Interviewer: We have a small helical binder and its target, a HIT family protein.

Target: MCDQGRPDETPHGARFFAGEVSDAYLQKEDVQRGYTVVIWRGRHVAEPTELSADEAKQYWLELLEAGRLLERHFEPVKMNYDILGNSLPHLHTHVVPRYAEDPKPGWPFPFPDGATPIDEELFRRDVEALRG

Starting design: SREEILRLGEEFLAAAERKERRIRHRHHHGGDPEEVERMRARLARARHEFRTAALLAEHLADDPDPGNQAALEHLLRRMRQLIAEVAQ

Backbone model:
């Protein structure tokens, strides 16, 4: 169940959670520390309303599991969960830990307008901590 | 296919590097600061969307469901559009 045929390492991130219906990838570029993409695994669905009741429950529970791992490790002041997909319709959730020193505190995260990659050593430590 | 996703990734990286050099050149040679900032922001948004598209495309490519083929082709088309956008 955990592997499900998806990679643990990608060019710009690393998987730290593999559930029955989703995978969570910590991303190392273009947002802020802790940014994660949780991806519905399996057949293509564009909207969460296309999921059966059981699928939706499982996706939500897994999203929360990934969120709890992120909360424990990053200790943010708030978590944001964005299901968007305006140009990339396959169901995925952007999970963004928010910090007091955030670029736009109190507003939705302004997805990136400049790139400062997260330090590679810091990224690997975060991945290790999230994987347990 | 997974090979196509990787090929598009390399192509995007090359286009983005060329665009970065153009932005740096404009900045160092007295270009309009607002225009330089708009160029940087556009590149950053394209990078982010491309990375997300590639990740999703990899996930769809690993599932044999024939319904996934149309969604995968949509993601590949978006990746090509982003390359063209950055190349401008």
């Amino acid at each position: 169940m955990c592997d499900q045929g998806r990679p643990d390492e990608t060019p710009h991130g690393a998987r730290f959670f593999a559930g029955e219906v989703s995978d969570a990838y910590l991303q190392k570029e273009d947002v802020q520390r802790g940014y994660t993409v949780v991806i519905w695994r399996g057949r293509h669905v564009a909207e969460p309303t296309e999921l059966s009741a059981d699928e939706a429950k499982q996706y939500w529970l897994e999203l929360l599991e990934a969120g709890r791992l992120l909360e424990r490790h990053f200790e943010p002041v708030k978590m944001n969960y964005d299901i968007l997909g305006n140009s990339l319709p396959h169901l995925h959730t952007h999970v963004v830990p928010r910090y007091a020193e955030d670029p736009k505190p109190g507003w939705p995260f302004p997805f990136p307008d400049g790139a400062t990659p997260i330090d590679e050593e810091l990224f690997r430590r975060d991945v290790e901590a999230l994987r347990g | 296919s997974r090979e196509e996703i990787l090929r598009l990734g390399e192509e995007f990286l090359a286009a983005a590097e060329r665009k970065e050099r153009r932005i740096r050149h404009r900045h160092h040679h007295g270009g309009d600061p607002e225009e330089v900032e708009r160029m940087r922001a556009r590149l950053a948004r394209a990078r982010h969307e491309f990375r997300t598209a590639a990740l999703l495309a990899e996930h769809l490519a690993d599932d044999p469901d024939p319904g996934n083929q149309a969604a995968l082709e949509h993601l590949l088309r978006r990746m090509r559009q982003l390359i063209a956008e950055v190349a401008q």

How does the binder sit?

Designer: Its second helix lies across the target's strands and neighbouring loops. Binder Leu55 and Leu56 meet target Ile39, and Arg51 forms salt bridges with target Glu29 and Asp30. The third helix runs along target loops, touching His44, Leu88 and Pro89. The structures and binding effects here are all computed, and none is measured. Each mutant carries a swap in the binder and is compared with the working design, the best so far, which changes only when a mutant beats it.

Interviewer: Ala41, in the second helix, just grazes target Asp113. Does A41Q weaken the interaction?

Designer: Yes, it is predicted to weaken it. The glutamine reaches Asp113 and hydrogen-bonds to it, so the contacts don't explain the loss.

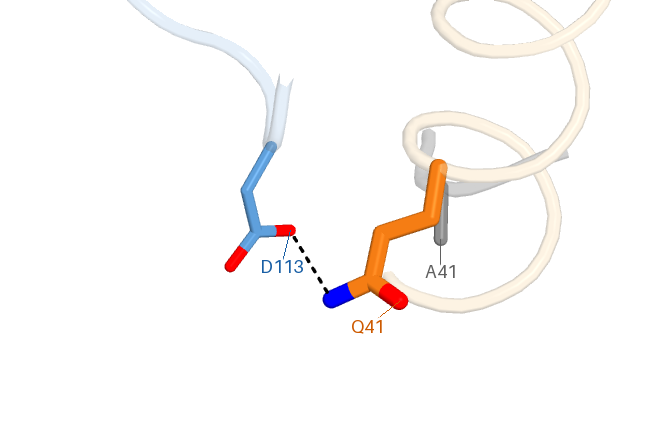
A41Q beside target Asp113, with the old side chain gray, the new one orange and target residues blue. Each close-up shows one of several predicted models, with close polar atoms joined by dashes; the discussion ignores those that don't recur across predictions.

Interviewer: Arg40, next door, has no lasting contact with the target. What's the likely effect of R40N?

Designer: Likely no real change. Asparagine also stays clear of the target, and although binder Ala44 now touches target Pro112, that appears to matter little.

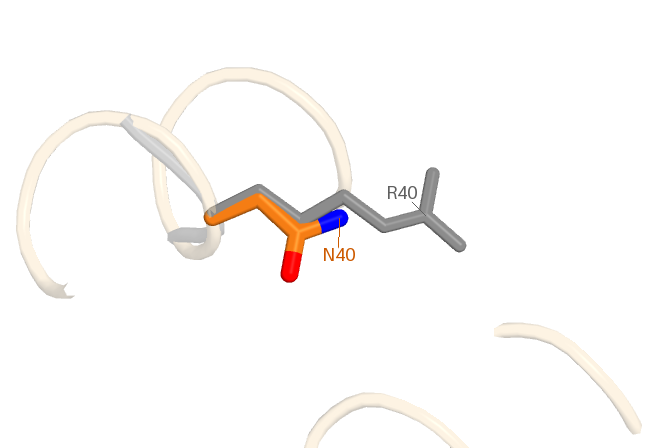
R40N, with no target residue near enough to draw.

Interviewer: Leu56 nestles among target Ile39, Leu88 and His92. Comment on whether L56R favours or disfavours binding.

Designer: It strongly disfavours predicted binding. The mutant's placement is too uncertain to describe new contacts. Presumably a long, charged side chain is costly to bury in this largely nonpolar site.

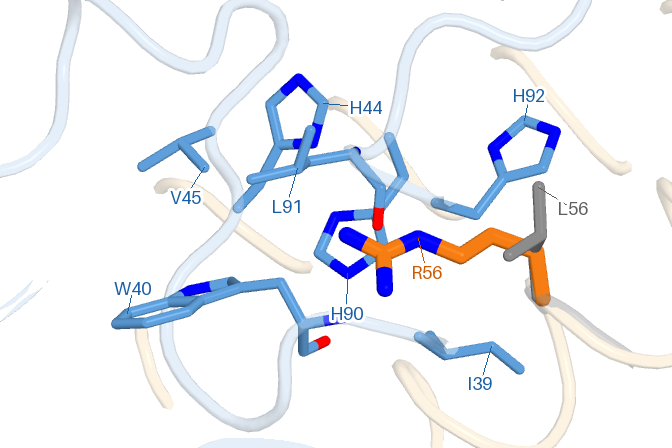
L56R laid onto the earlier design's pose, among target residues including Ile39, His90 and His92.

Interviewer: Asp62, in the loop after the second helix, rests against target Arg6. Is binding diminished in the D62S mutant?

Designer: No, predicted binding is undiminished, though no better. Serine still touches Arg6, and binder Glu58 picks up target Pro7. The negative charge at 62 seems dispensable.

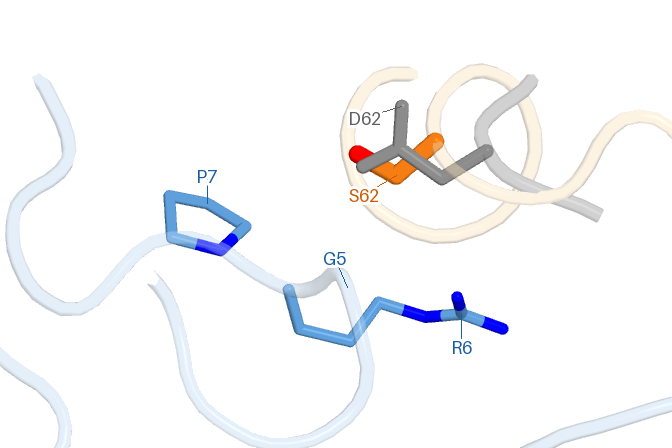
D62S near target Gly5, Arg6 and Pro7.

Interviewer: Leu60, at the end of the second helix, touches target His44 and His90. Does L60F weaken the interaction?

Designer: No, the modelled interaction is essentially unaffected. Phenylalanine keeps His90 and loses His44. Other contacts come and go, perhaps cancelling out.

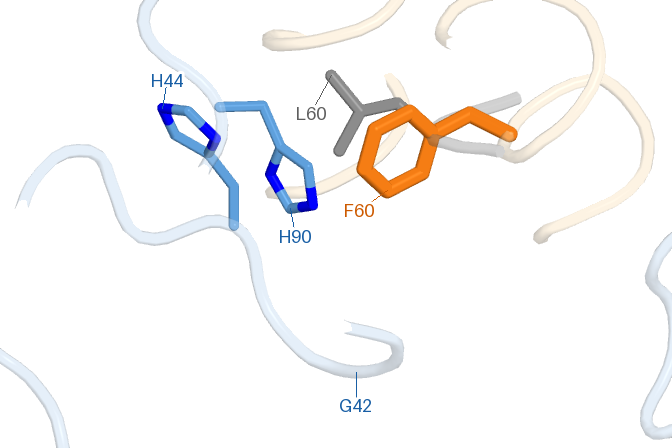
L60F with target Gly42, His44 and His90.

Interviewer: Leu55 lies over target Tyr25, Val37 and Ile39 on the strands. What's the likely effect of L55F?

Designer: Likely a loss in binding. The ring touches the same residues, but binder His59 loses its hydrogen bonds to target Arg6 and Asp23, and Leu60 leaves target His44. The extra bulk may nudge this end of the helix out of position.

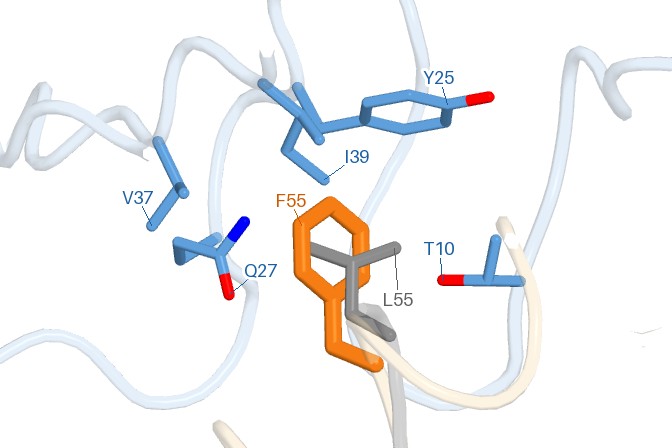
L55F among target Thr10, Tyr25, Gln27, Val37 and Ile39.

Interviewer: Arg78, in the third helix, leans on target Leu88. Comment on whether R78V favours or disfavours binding.

Designer: It is predicted to do neither. Valine touches Leu88 too, suggesting that the contact depends on the arginine's carbon chain and has little use for its charge.

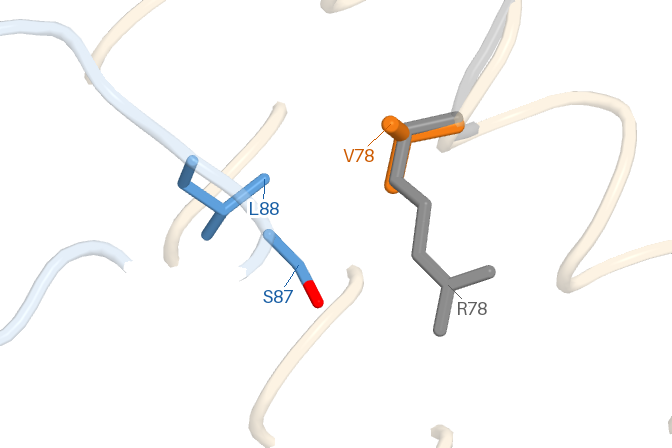
R78V beside target Ser87 and Leu88.

Interviewer: Ala53 meets target Leu88 from the second helix. Is binding diminished in the A53V mutant?

Designer: No, computed binding stays about level. Valine keeps the Leu88 contact. Binder Glu49 lets go of target Ser87 and Leu88, while His48 gains a hydrogen bond to target Tyr35, which may compensate.

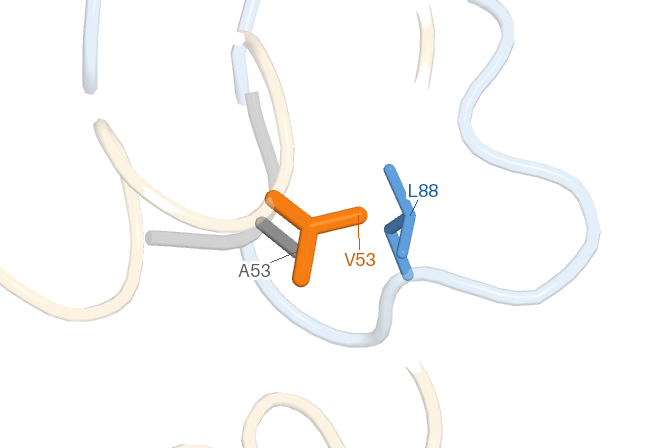
A53V next to target Leu88.

Interviewer: Asp65, in the binder's loop, only brushes target Arg43. Does D65G weaken the interaction?

Designer: No, the predicted interaction is much the same. Glycine makes no regular contact, and binder Asp63 slips off target Gly42. Those peripheral touches probably contribute little.

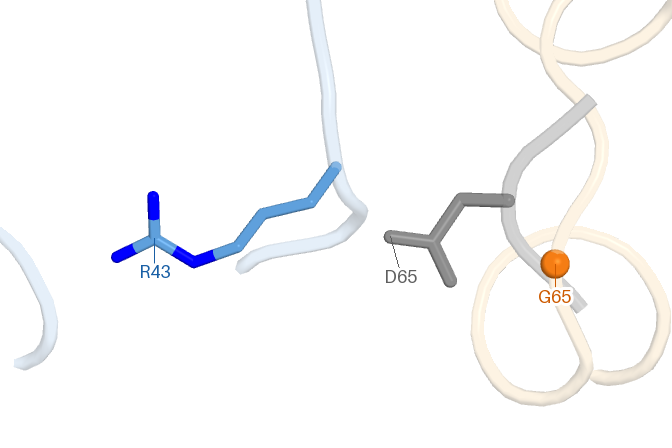
D65G near target Arg43.

Interviewer: Leu75, in the third helix, sits against target Leu88. What's the likely effect of L75Y?

Designer: Likely a loss in binding. Tyrosine keeps Leu88, reaches target Pro89 and His90, and hydrogen-bonds to the His90 backbone. However, binder Glu49, Leu60 and Asp63 lose touch with target Leu88, His44 and Gly42 respectively. Making room for the ring may cost more than it brings.

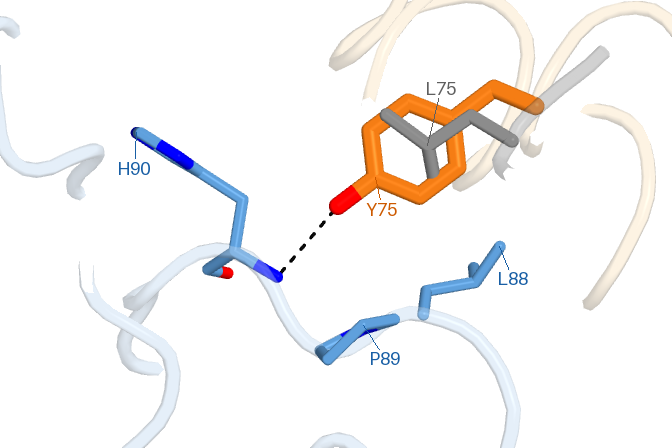
L75Y against target Leu88, Pro89 and His90.

Interviewer: Back to Leu56, among target Ile39, Leu88 and His92. Comment on whether L56N favours or disfavours binding.

Designer: It is expected to disfavour binding heavily. Asparagine gives up those partners and touches target His90 instead. It is near leucine in size and uncharged, so polarity alone seems enough to spoil this site.

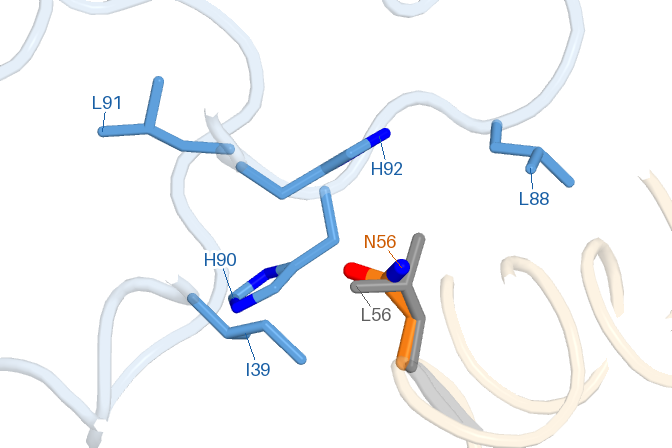
L56N with target Ile39, Leu88, His90, Leu91 and His92.

Interviewer: His59, late in the second helix, touches target Arg6 and Ile39. It hydrogen-bonds to Asp23 and has a backbone hydrogen bond with Arg6. Is binding diminished in the H59Y mutant?

Designer: No, predicted binding is enhanced, and this becomes the working design. Tyrosine preserves those interactions and also lies against target Asp23 and Tyr25. The larger ring probably covers the surface better while its hydroxyl serves Asp23. Elsewhere, some contacts drop away and binder Arg47 gains a salt bridge to target Asp30.

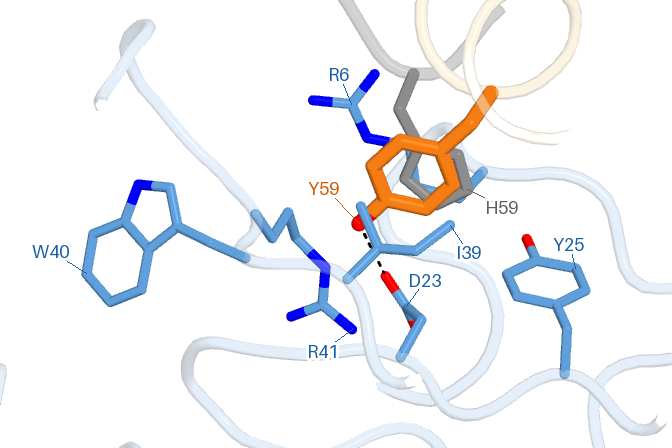
H59Y among target residues including Arg6, Asp23, Tyr25 and Ile39.

Interviewer: With Tyr59 in place, take Leu56 again, still against target Ile39, Leu88 and His92. Does L56Q weaken the interaction?

Designer: Yes, the predicted weakening is severe, and no reliable binding arrangement emerges. Together with arginine and asparagine, this suggests that the site needs a hydrophobic side chain.

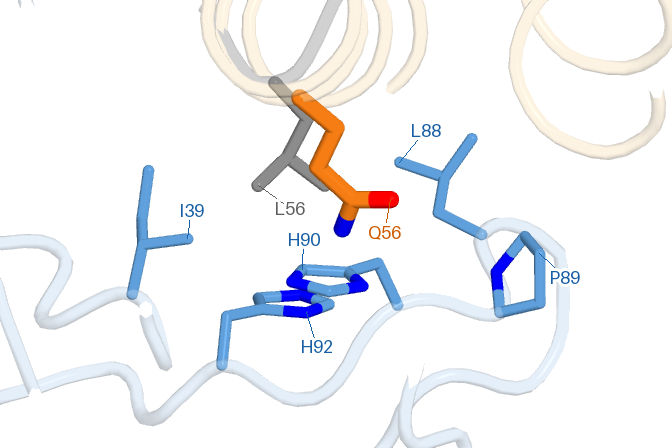
L56Q near target Ile39, Leu88, Pro89, His90 and His92.

Interviewer: Glu49, in the second helix, hydrogen-bonds to target Ser87 and touches Leu88. What's the likely effect of E49Q?

Designer: Likely a loss in binding. Glutamine loses the hydrogen bond and only skims Leu88. The shapes are similar, but a carboxylate is a stronger hydrogen-bond acceptor than an amide, which may be what Ser87 needs.

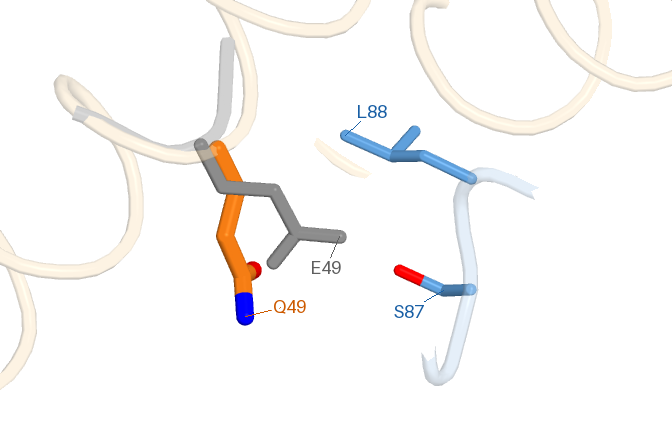
E49Q beside target Ser87 and Leu88.

Interviewer: In the working design, His48 hydrogen-bonds to target Tyr35 and lies against it, Phe109 and Pro110. Comment on whether H48L favours or disfavours binding.

Designer: It favours predicted binding, so Leu48 joins Tyr59 in the working design. Leucine keeps the same neighbours without the hydrogen bond, and a compact nonpolar side chain plausibly suits those rings better. Binder Leu6, Arg40 and Ala44 also gain contacts with target Pro11, Pro112 and Pro110 respectively.

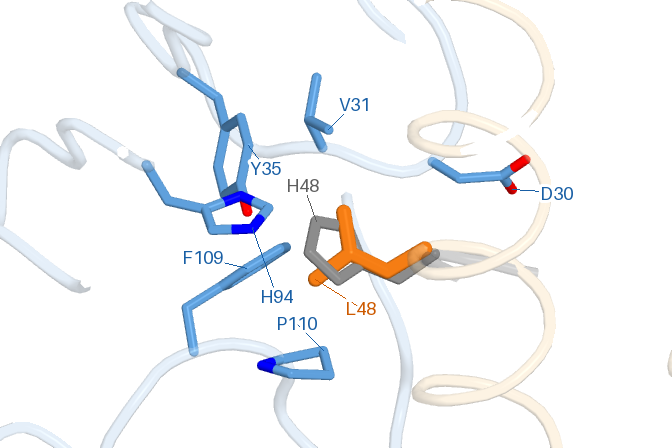
H48L among target residues including Tyr35, Phe109 and Pro110.

Interviewer: Arg78 now touches both Ser87 and Leu88 on the target. Is binding diminished in the R78Q mutant?

Designer: No, it is expected to hold about steady. Glutamine keeps both contacts, although binder Arg45 and Glu49 come away from target Pro110 and Leu88 respectively. As with valine, removing the charge seems harmless.

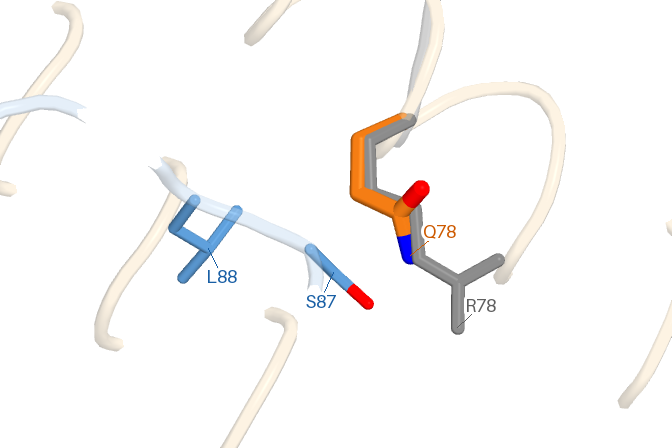
R78Q alongside target Ser87 and Leu88.

Interviewer: Leu48 sits against target Tyr35, Phe109 and Pro110. Does L48F weaken the interaction?

Designer: Yes, it weakens the modelled interaction. Phenylalanine adds target Val31 and His94, but binder Glu37 and Arg40 lose target Pro112, and Ala44 loses Pro110. The larger side chain may hold that proline-rich loop away from the helix.

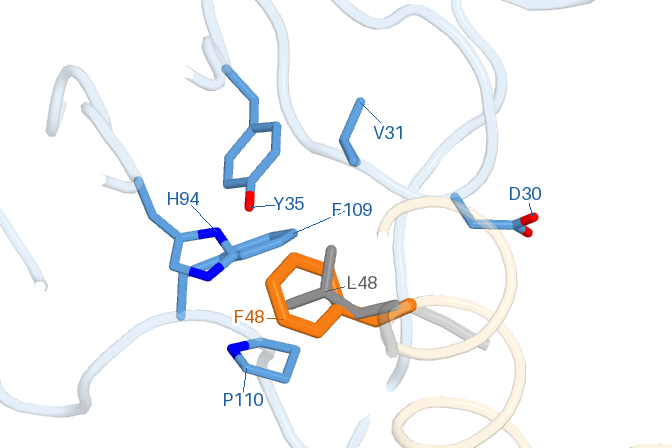
L48F with target Asp30, Val31, Tyr35, His94, Phe109 and Pro110.

Interviewer: Arg45, about a turn earlier in that helix, rests on target Pro110. What's the likely effect of R45K?

Designer: Likely no real change. Lysine maintains the contact, presumably because it offers the proline a similar stretch of carbon chain.

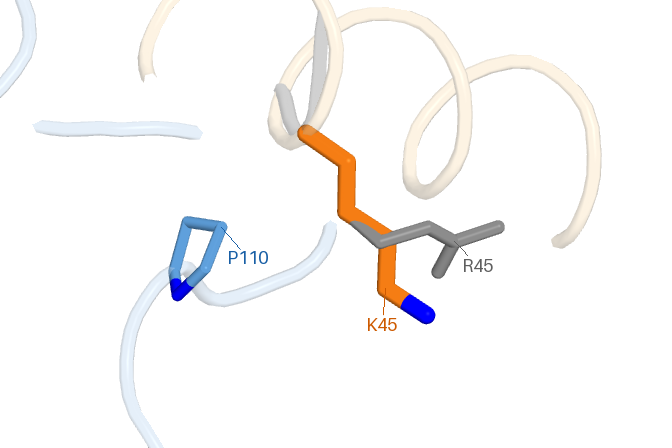
R45K next to target Pro110.

Interviewer: Glu49 still hydrogen-bonds to target Ser87 and touches Leu88. Comment on whether E49Q favours or disfavours binding now that Leu48 is beside it.

Designer: It disfavours predicted binding, this time by a large margin. Again the Ser87 bond disappears and Leu88 is hardly touched. Binder Leu48 gains target Phe111 and Pro112, while Glu37 and Arg40 lose Pro112 and Leu6 loses target Pro11. That wider rearrangement might account for the steeper drop.

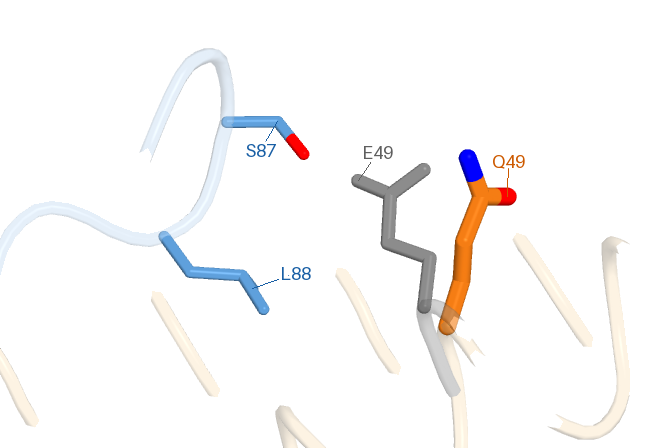
E49Q in the Leu48 design, near target Ser87 and Leu88.

Interviewer: Which design comes out best overall?

Designer: The one carrying H48L+H59Y. It is predicted to bind far better than the start, and its interface is modelled with confidence.

Final design: SREEILRLGEEFLAAAERKERRIRHRHHHGGDPEEVERMRARLARARLEFRTAALLAEYLADDPDPGNQAALEHLLRRMRQLIAEVAQ

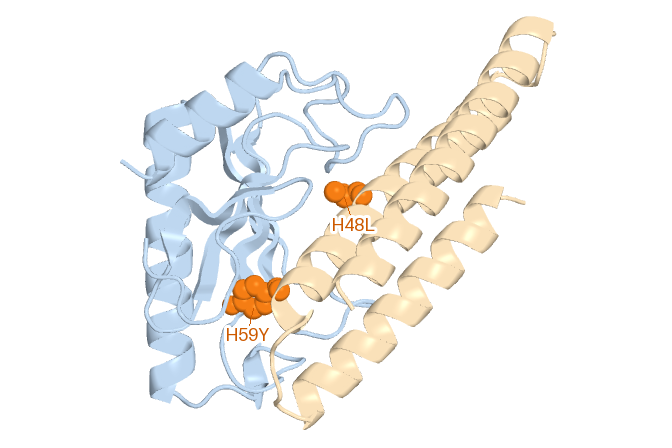
The whole final complex, with the target pale blue, the binder pale orange and the side chains that differ from the start as orange spheres.

Interviewer: So what does this target want from a binder?

Designer: The predictions favour a second helix with well-fitted nonpolar side chains and a few precisely placed polar groups. Binder position 56 is especially sensitive: it wants leucine against target Ile39, Leu88 and His92, and every polar replacement tried does badly. Leucine is also preferred at 48 by target Tyr35, Phe109 and Pro110, at 55 over the strands, and at 75 in the third helix against target Leu88.

For polar contacts, they favour glutamate at 49 for target Ser87, and tyrosine at 59 to hydrogen-bond with target Asp23 while covering Tyr25 and Ile39. The final model also pairs binder Arg47 and Arg51 with target Asp30, though no mutant tests those bridges. Positions 40, 45, 53, 60, 62, 65 and 78 tolerate the swaps tried, without benefit.

Avoid polar or charged side chains at 56, an amide at 49, glutamine at 41, and bulky aromatic rings at 48, 55 and 75. In these predictions, extra contacts from one side chain often fail to pay when its neighbours lose theirs.